The binder covers a patch of neighbouring β-strands and an adjoining loop on a DUF4183 domain-containing protein from Flavobacteriaceae. This surface is largely polar and rich in threonine.

The target sequence is: MDNVTGDPGAGNESTVEEVVQAIAPITSRAARVFYPPSIAIDASTNGTFTINLYNEYTTQFATPVAVSTGAPNAIPTYAATDLYYYVTFADSTVFNTGTMSIDGNGVLTYTIIGQPTDLNALINVVFVVK

The starting binder, a nanobody, is: QVQLVESGGGLVQAGDSLRLACAASGITFSNYAIGWFRQAPGKEREYIARILFDGSDTYYADSVKGRYTISRDNAKNTAYLQMNSLKPEDTANYYCAAIEPGKNLDAEESYKYWGQGTQVTVSS

Folding the sequences together gives this model.
């Protein structure tokens, strides 16, 4: 980057843009993949259910339980259609993983076929920015 | 003030097609999944099809799979059941029902709003 004394002239703007363009391919995949907030799945009853993974994410990010001094009260979020949604793991003794599906807006459809010992079912969810 | 109203039933012959409609009012229709049930005389009500909120996910019972197609038009607050290759055993009163997000789609008792039904009679 050009360390010019306080004047952001055309060369400085071009130099900053050049650096951003050069590093974007290197970092973009890591920056685009994240774990959304944890969700609780009620597995106490067999059946087929839905949960909106995107709404769980935005609700928790909009109203953090606590923020550090000076932090904004809400965390920025991506739009539902800017994300891909993945379930990377689901306990197959609890879920029918063969029928699990997620729509383009983040609505997960899942089928409970067994009860876990603690009534909370383990799934891992990952979001990827398009 | 929530109403679901089925229409399109009637008397047809085996092999014919019918299209049922379920018109909703008093709800934000796109927030509800829609199920179709039928009850033949002397039998328990059968869950036969369901369509999720935006129409992207559907379910069919084995008894109707391949012959029935569920769809919805959220702009018109209406769901449809296209019934092809009808058989005398399809004779029943057909009901549509609406269920809130997160409820058990497979459990009849989880469906909050119900229509009054429309009769379909298939003669041999």
């Amino acid at each position: 980057m050009d360390n010019v004394t306080g004047d952001p002239g055309a060369g400085n703007e071009s130099t900053v843009e050049e650096v951003v363009q050069a590093i974007a391919p290197i970092t973009s995949r890591a920056a685009r993949v994240f774990y959304p907030p944890s969700i609780a799945i009620d597995a106490s009853t067999n059946g087929t259910f839905t949960i909106n993974l995107y709404n769980e994410y935005t609700t928790q990010f909009a109203t953090p339980v606590a923020v550090s001094t000076g932090a904004p009260n809400a965390i920025p979020t991506y739009a539902a259609t800017d994300l891909y949604y993945y379930v990377t793991f689901a306990d197959s003794t609890v879920f029918n993983t063969g029928t699990m599906s997620i729509d383009g807006n983040g609505v997960l459809t899942y089928t409970i076929i067994g009860q876990p010992t603690d009534l909370n079912a383990l799934i891992n969810v990952v979001f990827v920015v398009k | 003030q929530v109403q679901l109203v089925e229409s399109g039933g009637g008397l047809v012959q085996a092999g014919d097609s019918l299209r049922l409609a379920c018109a909703a009012s008093g709800i934000t229709f796109s927030n509800y999944a829609i199920g179709w049930f039928r009850q033949a005389p002397g039998k328990e009500r059968e869950y036969i099809a369901r369509i999720l909120f935006d129409g992207s996910d559907t379910y069919y019972a084995d008894s109707v799979k391949g012959r029935y197609t569920i769809s919805r038009d959220n702009a018109k607050n209406t769901a449809y059941l296209q019934m092809n290759s009808l058989k005398p055993e399809d004779t029943a009163n057909y009901y549509c029902a609406a269920i809130e997000p997160g409820k058990n789609l497979d459990a009849e008792e989880s469906y909050k709003y119900w229509g009054q039904g429309t009769q379909v009679t298939v003669s041999s």

Numbering runs sequentially along each chain, not by an antibody scheme. The structures are modelled, so every effect on binding is a prediction. Each trial changes binder residues in the template, the best design so far.

In the binder's CDR2 loop, Leu52 packs on target Thr50 and Thr109, and Asp57 hydrogen-bonds to target Ser101. In CDR3, Pro101 grazes target Thr50. How is binding affected by Leu52→Ala/Asp57→Asn/Pro101→Glu?

Negatively, the prediction says. Asn57 keeps the bond and Glu101 reaches target Asn52, but Ala52 is too short to pack, and binder Asn104 loses its bond to the backbone of target Asn46. These losses may outweigh the gains.

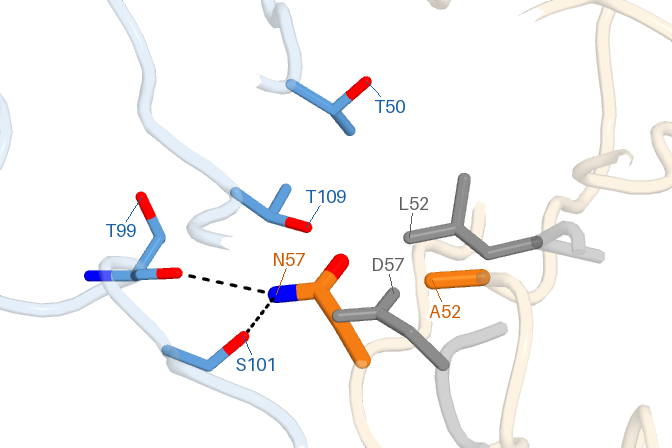
Asp57→Asn and Leu52→Ala near target Thr50, Ser101 and Thr109, with old side chains gray, new ones orange and target residues blue. Only one of the repeated predictions is pictured each time, with dashes for its possible hydrogen bonds; the discussion ignores those that don't recur across predictions.

Binder Phe53 rests on target Thr50 and Val107, while the backbone of Gly102 bonds to that threonine. Can you help me understand how Phe53→Ile/Gly102→His affects recognition?

Predicted recognition suffers badly, with no reliable pose. Glycine may allow a close approach that a side chain hinders.

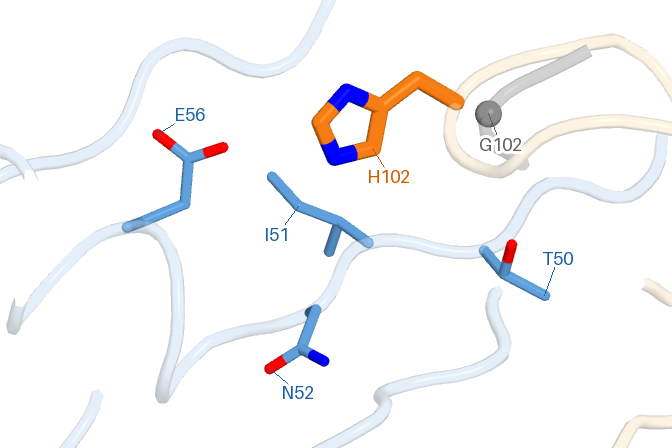
Gly102→His near target Thr50, Ile51 and Asn52.

Binder Asn104 bonds to the backbone of target Asn46 and Thr48 and packs on Phe49. Does replacing it along with Leu52 and Pro101, in Leu52→Ser/Pro101→Gln/Asn104→His, improve complementarity?

No, computed binding worsens sharply. Gln101 bonds to target Asn52, but Ser52 makes no lasting contact, and His104 packs on target Gly47 and Phe49 without either backbone bond. A ring seems a poor substitute for the small amide.

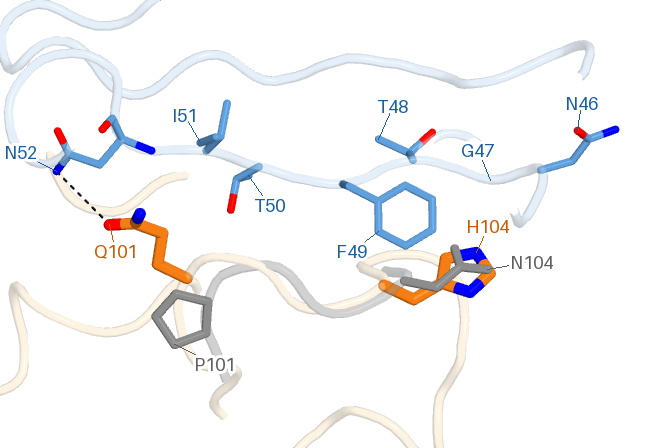
Asn104→His and Pro101→Gln along target Asn46 to Asn52.

Binder Asp54 lies near target Asp103, pairing two negative charges. What does Asp54→Asn/Asn104→Ser, which also changes the backbone-binding asparagine, do to binding?

The predicted effect is strongly negative, and the pose becomes uncertain. Serine may be too short to bridge the target backbone, masking any benefit of removing the charge.

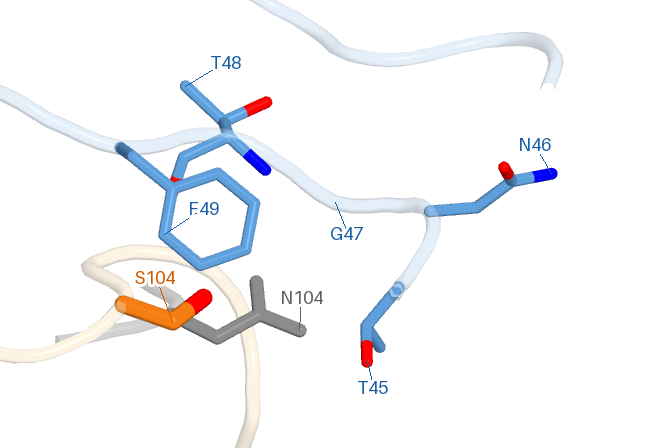
Asn104→Ser, laid onto the template's pose, near target Asn46, Thr48 and Phe49.

How does recognition respond to Phe53→Leu/Asp54→Ile/Gly102→Asp, covering the binder's contacts around target Val107, Asp103 and Thr50?

It suffers in the model. Leu53 has no steady contact, Ile54 and Asp102 only skim the target, and binder Leu52 leaves target Thr109. New hydrogen bonds from binder Asp57 and Pro101 apparently cannot offset the lost packing.

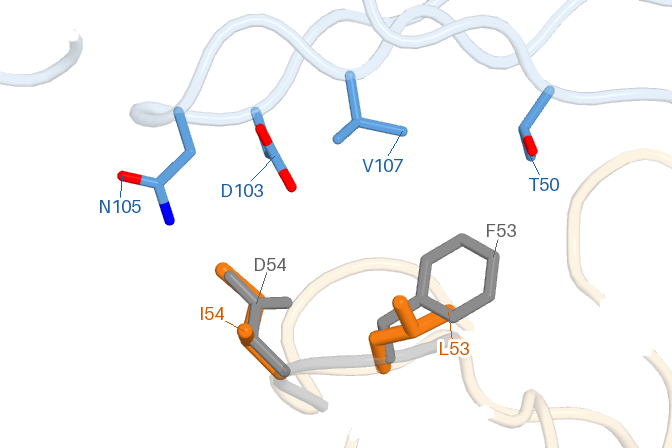
Asp54→Ile and Phe53→Leu near target Thr50, Asp103 and Val107.

Binder Lys103 brushes target Thr48 and Phe49. Does Asp54→His/Gly102→Thr/Lys103→His, which also replaces the acid facing target Asp103 and the glycine beside Thr50, improve the fit?

No, predicted binding falls steeply, and no dependable pose emerges. Losing glycine is again a suspect, though the three changes cannot be separated.

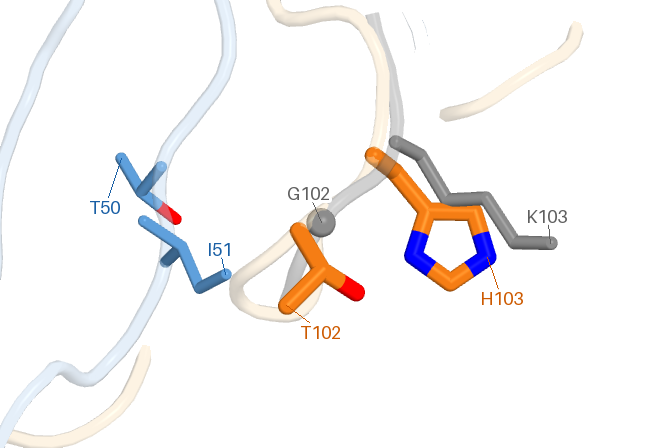
Gly102→Thr and Lys103→His near target Thr50 and Ile51.

Binder Ser56 lightly touches target Asp103. How is binding affected by Ser56→Tyr/Lys103→Trp/Asn104→Gln, which also changes two residues beside target Thr48 and Phe49?

Very negatively, by prediction, and the binder cannot be placed with confidence. Glutamine's extra carbon may misplace the amide, or the large rings may crowd the interface.

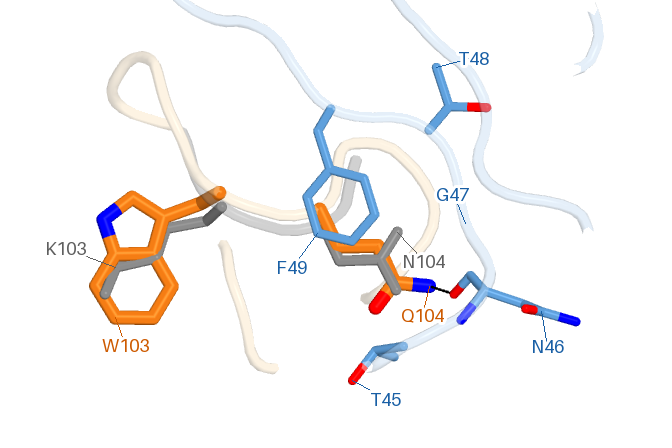
Asn104→Gln and Lys103→Trp along target Thr45 to Phe49.

Binder Leu105 packs on target Thr48 and pairs with it backbone to backbone, while Arg50 just grazes it. With Asp54 still facing target Asp103, what would Arg50→Phe/Asp54→Asn/Leu105→Asn mean for recognition?

Modelled recognition deteriorates greatly, leaving the pose unresolved. Polar asparagine may poorly replace leucine against the threonine's methyl group.

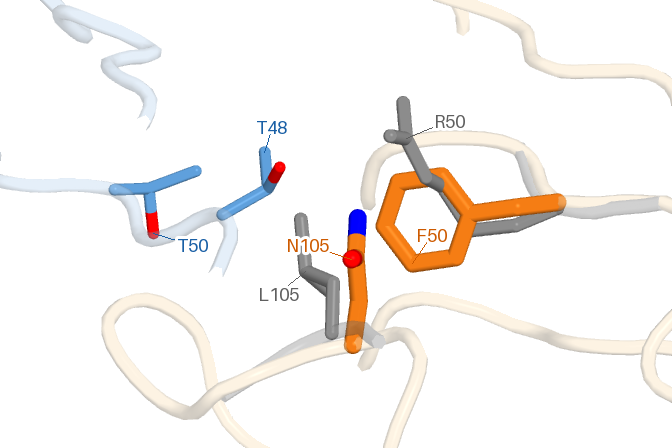
Leu105→Asn and Arg50→Phe, laid onto the template's pose, near target Thr48 and Thr50.

Does Phe53→Leu/Ser56→Ala, changing the ring on target Thr50 and Val107 and the hydroxyl near target Asp103, improve complementarity?

No, binding is predicted to be much worse. Neither new residue keeps a steady contact. As in the earlier leucine variant, position 53 seems to need a ring's reach.

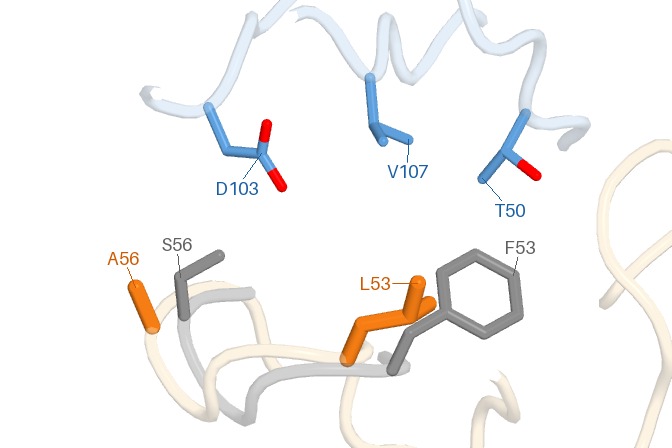
Phe53→Leu and Ser56→Ala near target Thr50, Asp103 and Val107.

What happens to binding with Asp57→Asn/Leu105→Val, at the binder's contacts with target Ser101 and Thr48?

The computed effect is heavily negative, with no trustworthy pose. Asn57 kept its bond in the first trial, so suspicion falls more on the shorter, β-branched valine.

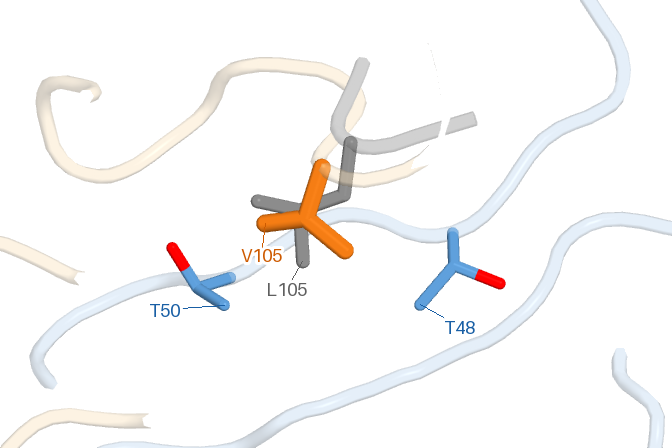
Leu105→Val near target Thr48 and Thr50.

I wonder how Phe53→Tyr/Leu105→Ile affects recognition, given that the old residues pack on target Thr50, Val107 and Thr48.

Predicted recognition suffers severely, and no clear pose forms. Tyrosine retains the ring, whereas isoleucine branches next to the backbone and may disturb the pairing with target Thr48.

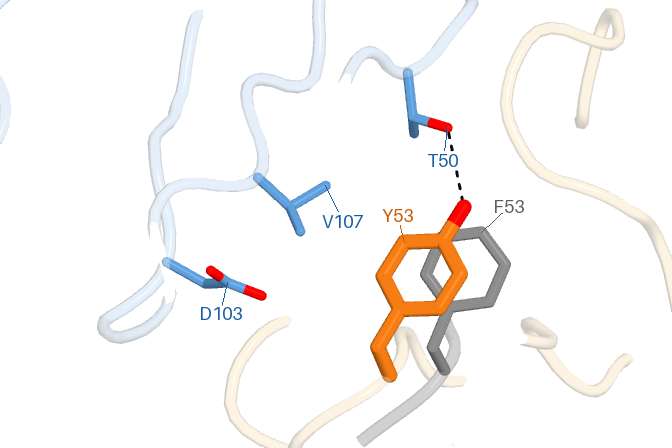
Phe53→Tyr near target Thr50, Asp103 and Val107.

Binder Asp106 packs on target Gly47 and Thr48, bonding to both the backbone and side chain of the latter. Does changing it with its neighbour on that threonine, in Leu105→Val/Asp106→Asn, improve the fit?

No, modelled binding drops sharply and the placement is unreliable. Altering both residues probably weakens the hold on target Thr48.

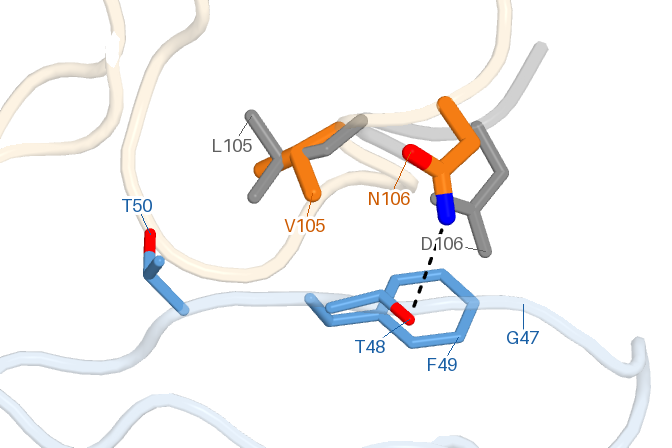
Leu105→Val and Asp106→Asn along target Gly47 to Thr50.

How is binding affected by Leu52→Tyr/Ser56→His/Asp57→Asn, where CDR2 meets target Thr50, Thr109, Asp103 and Ser101?

The prediction is markedly negative, without a settled pose. Tyrosine may be too bulky for leucine's place between the threonines, although no contacts are available to confirm this.

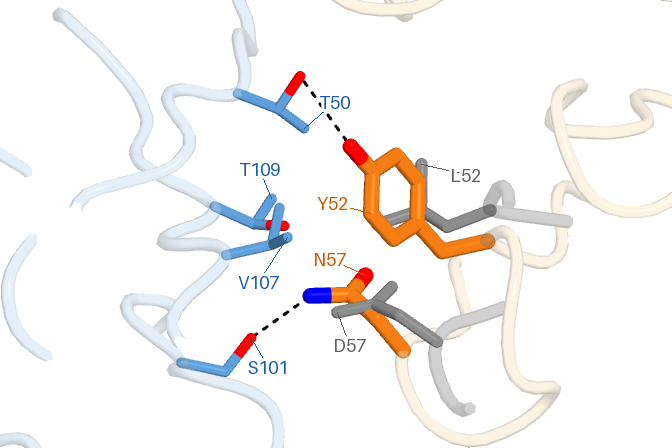
Leu52→Tyr and Asp57→Asn near target Thr50, Ser101 and Thr109.

Could you explain the effect on recognition of Phe53→His/Lys103→Leu/Asp106→Thr, which replaces the ring on target Val107 and two residues beside target Thr48?

Recognition is expected to suffer greatly, and the model finds no convincing pose. Histidine is more polar than phenylalanine, and threonine may fail to reproduce aspartate's bonds.

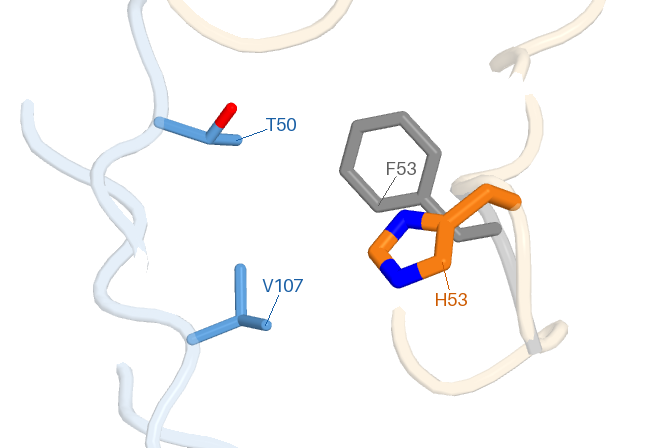
Phe53→His, laid onto the template's pose, near target Thr50 and Val107.

Does Leu52→Ile/Asp54→Ser, changing the leucine on target Thr50 and Thr109 and the acid beside target Asp103, improve complementarity?

Yes, predicted binding improves, and this design becomes the template. Ser54 hydrogen-bonds to target Asp103, binder Asp57 gains packing on target Thr109, and Ile52 makes only light contacts. Trading repulsion for a hydrogen bond is the likeliest reason, though neither change is tested alone.

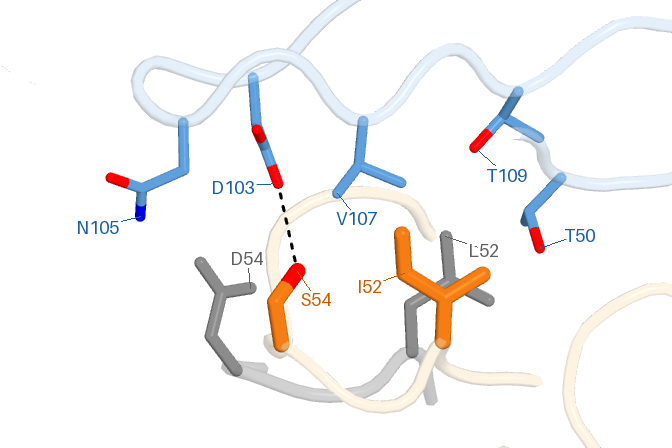
Leu52→Ile and Asp54→Ser near target Thr50, Asp103 and Thr109.

Binder Asp57 now touches target Ser101 and Thr109, while Asn104 and Leu105 still hold the backbone around target Thr48. What does Asp57→Asn/Asn104→Arg/Leu105→Arg do to binding?

The modelled effect is strongly negative, with the pose in doubt. Two long, charged side chains probably fit poorly against this uncharged stretch.

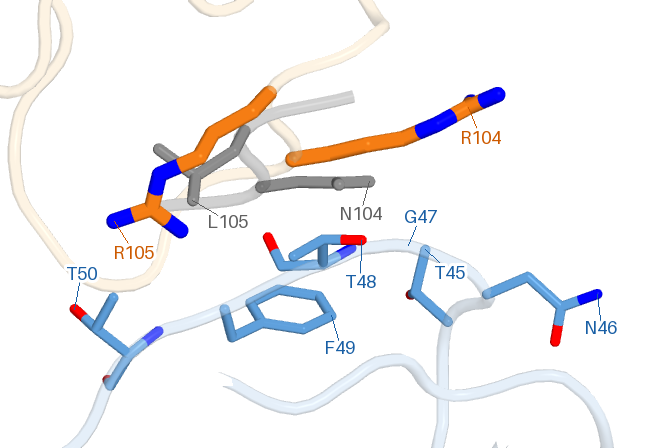
Asn104→Arg and Leu105→Arg, laid onto the template's pose, along target Thr45 to Thr50.

Binder Phe53 packs on target Thr50 and Val107, Ser54 bonds to target Asp103, and Pro101 now has no steady contact. How does Phe53→Tyr/Ser54→Thr/Pro101→Asn affect recognition?

Predicted recognition improves, and all three changes are kept. Tyr53 packs on target Val107, Thr54 preserves the bond, Asn101 brushes target Thr50, and binder Ile52 now packs on that threonine. The gain cannot be assigned to one change, but tyrosine's tolerance here points to Ile105 as the problem in their earlier pairing.

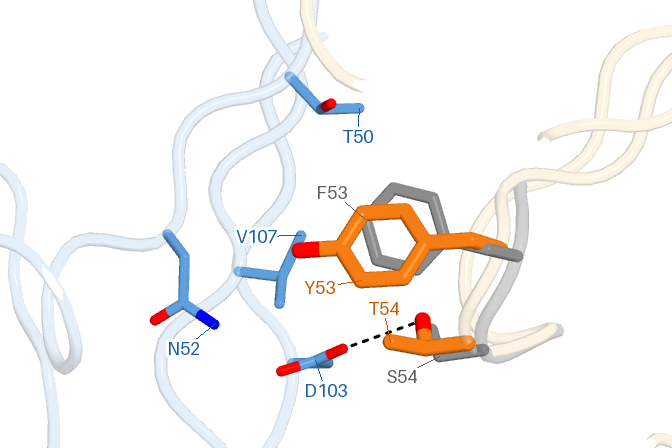
Phe53→Tyr and Ser54→Thr near target Thr50, Asp103 and Val107.

The best design carries Leu52→Ile/Phe53→Tyr/Asp54→Thr/Pro101→Asn. It is predicted to bind far better than the start, with a confidently modelled interface.

Its sequence is: QVQLVESGGGLVQAGDSLRLACAASGITFSNYAIGWFRQAPGKEREYIARIIYTGSDTYYADSVKGRYTISRDNAKNTAYLQMNSLKPEDTANYYCAAIENGKNLDAEESYKYWGQGTQVTVSS

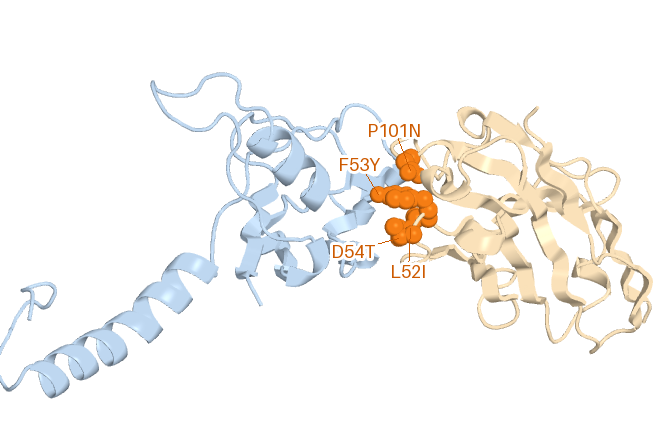
The final complex, with the target pale blue, the binder pale orange and side chains that differ from the start as orange spheres.

The predictions favor a CDR3 that grips the target from Asn46 to Phe49, with a short amide at Asn104, leucine's packing and backbone pairing at Leu105, and a carboxylate at Asp106. Every variant that replaces one of these, or Gly102, fares worse, though always alongside other changes.

In CDR2, they favor a medium aliphatic residue at 52 against target Thr50, phenylalanine or tyrosine at 53 against target Val107, and Asp57 bonding to target Ser101. Target Asp103 is best met by small hydroxyl side chains, and both Thr54 and Ser56 bond to it in the final design. The predictions argue against an acid facing that aspartate, a non-aromatic residue at 53, β-branching at 105, and extra bulk along the CDR3 backbone contacts.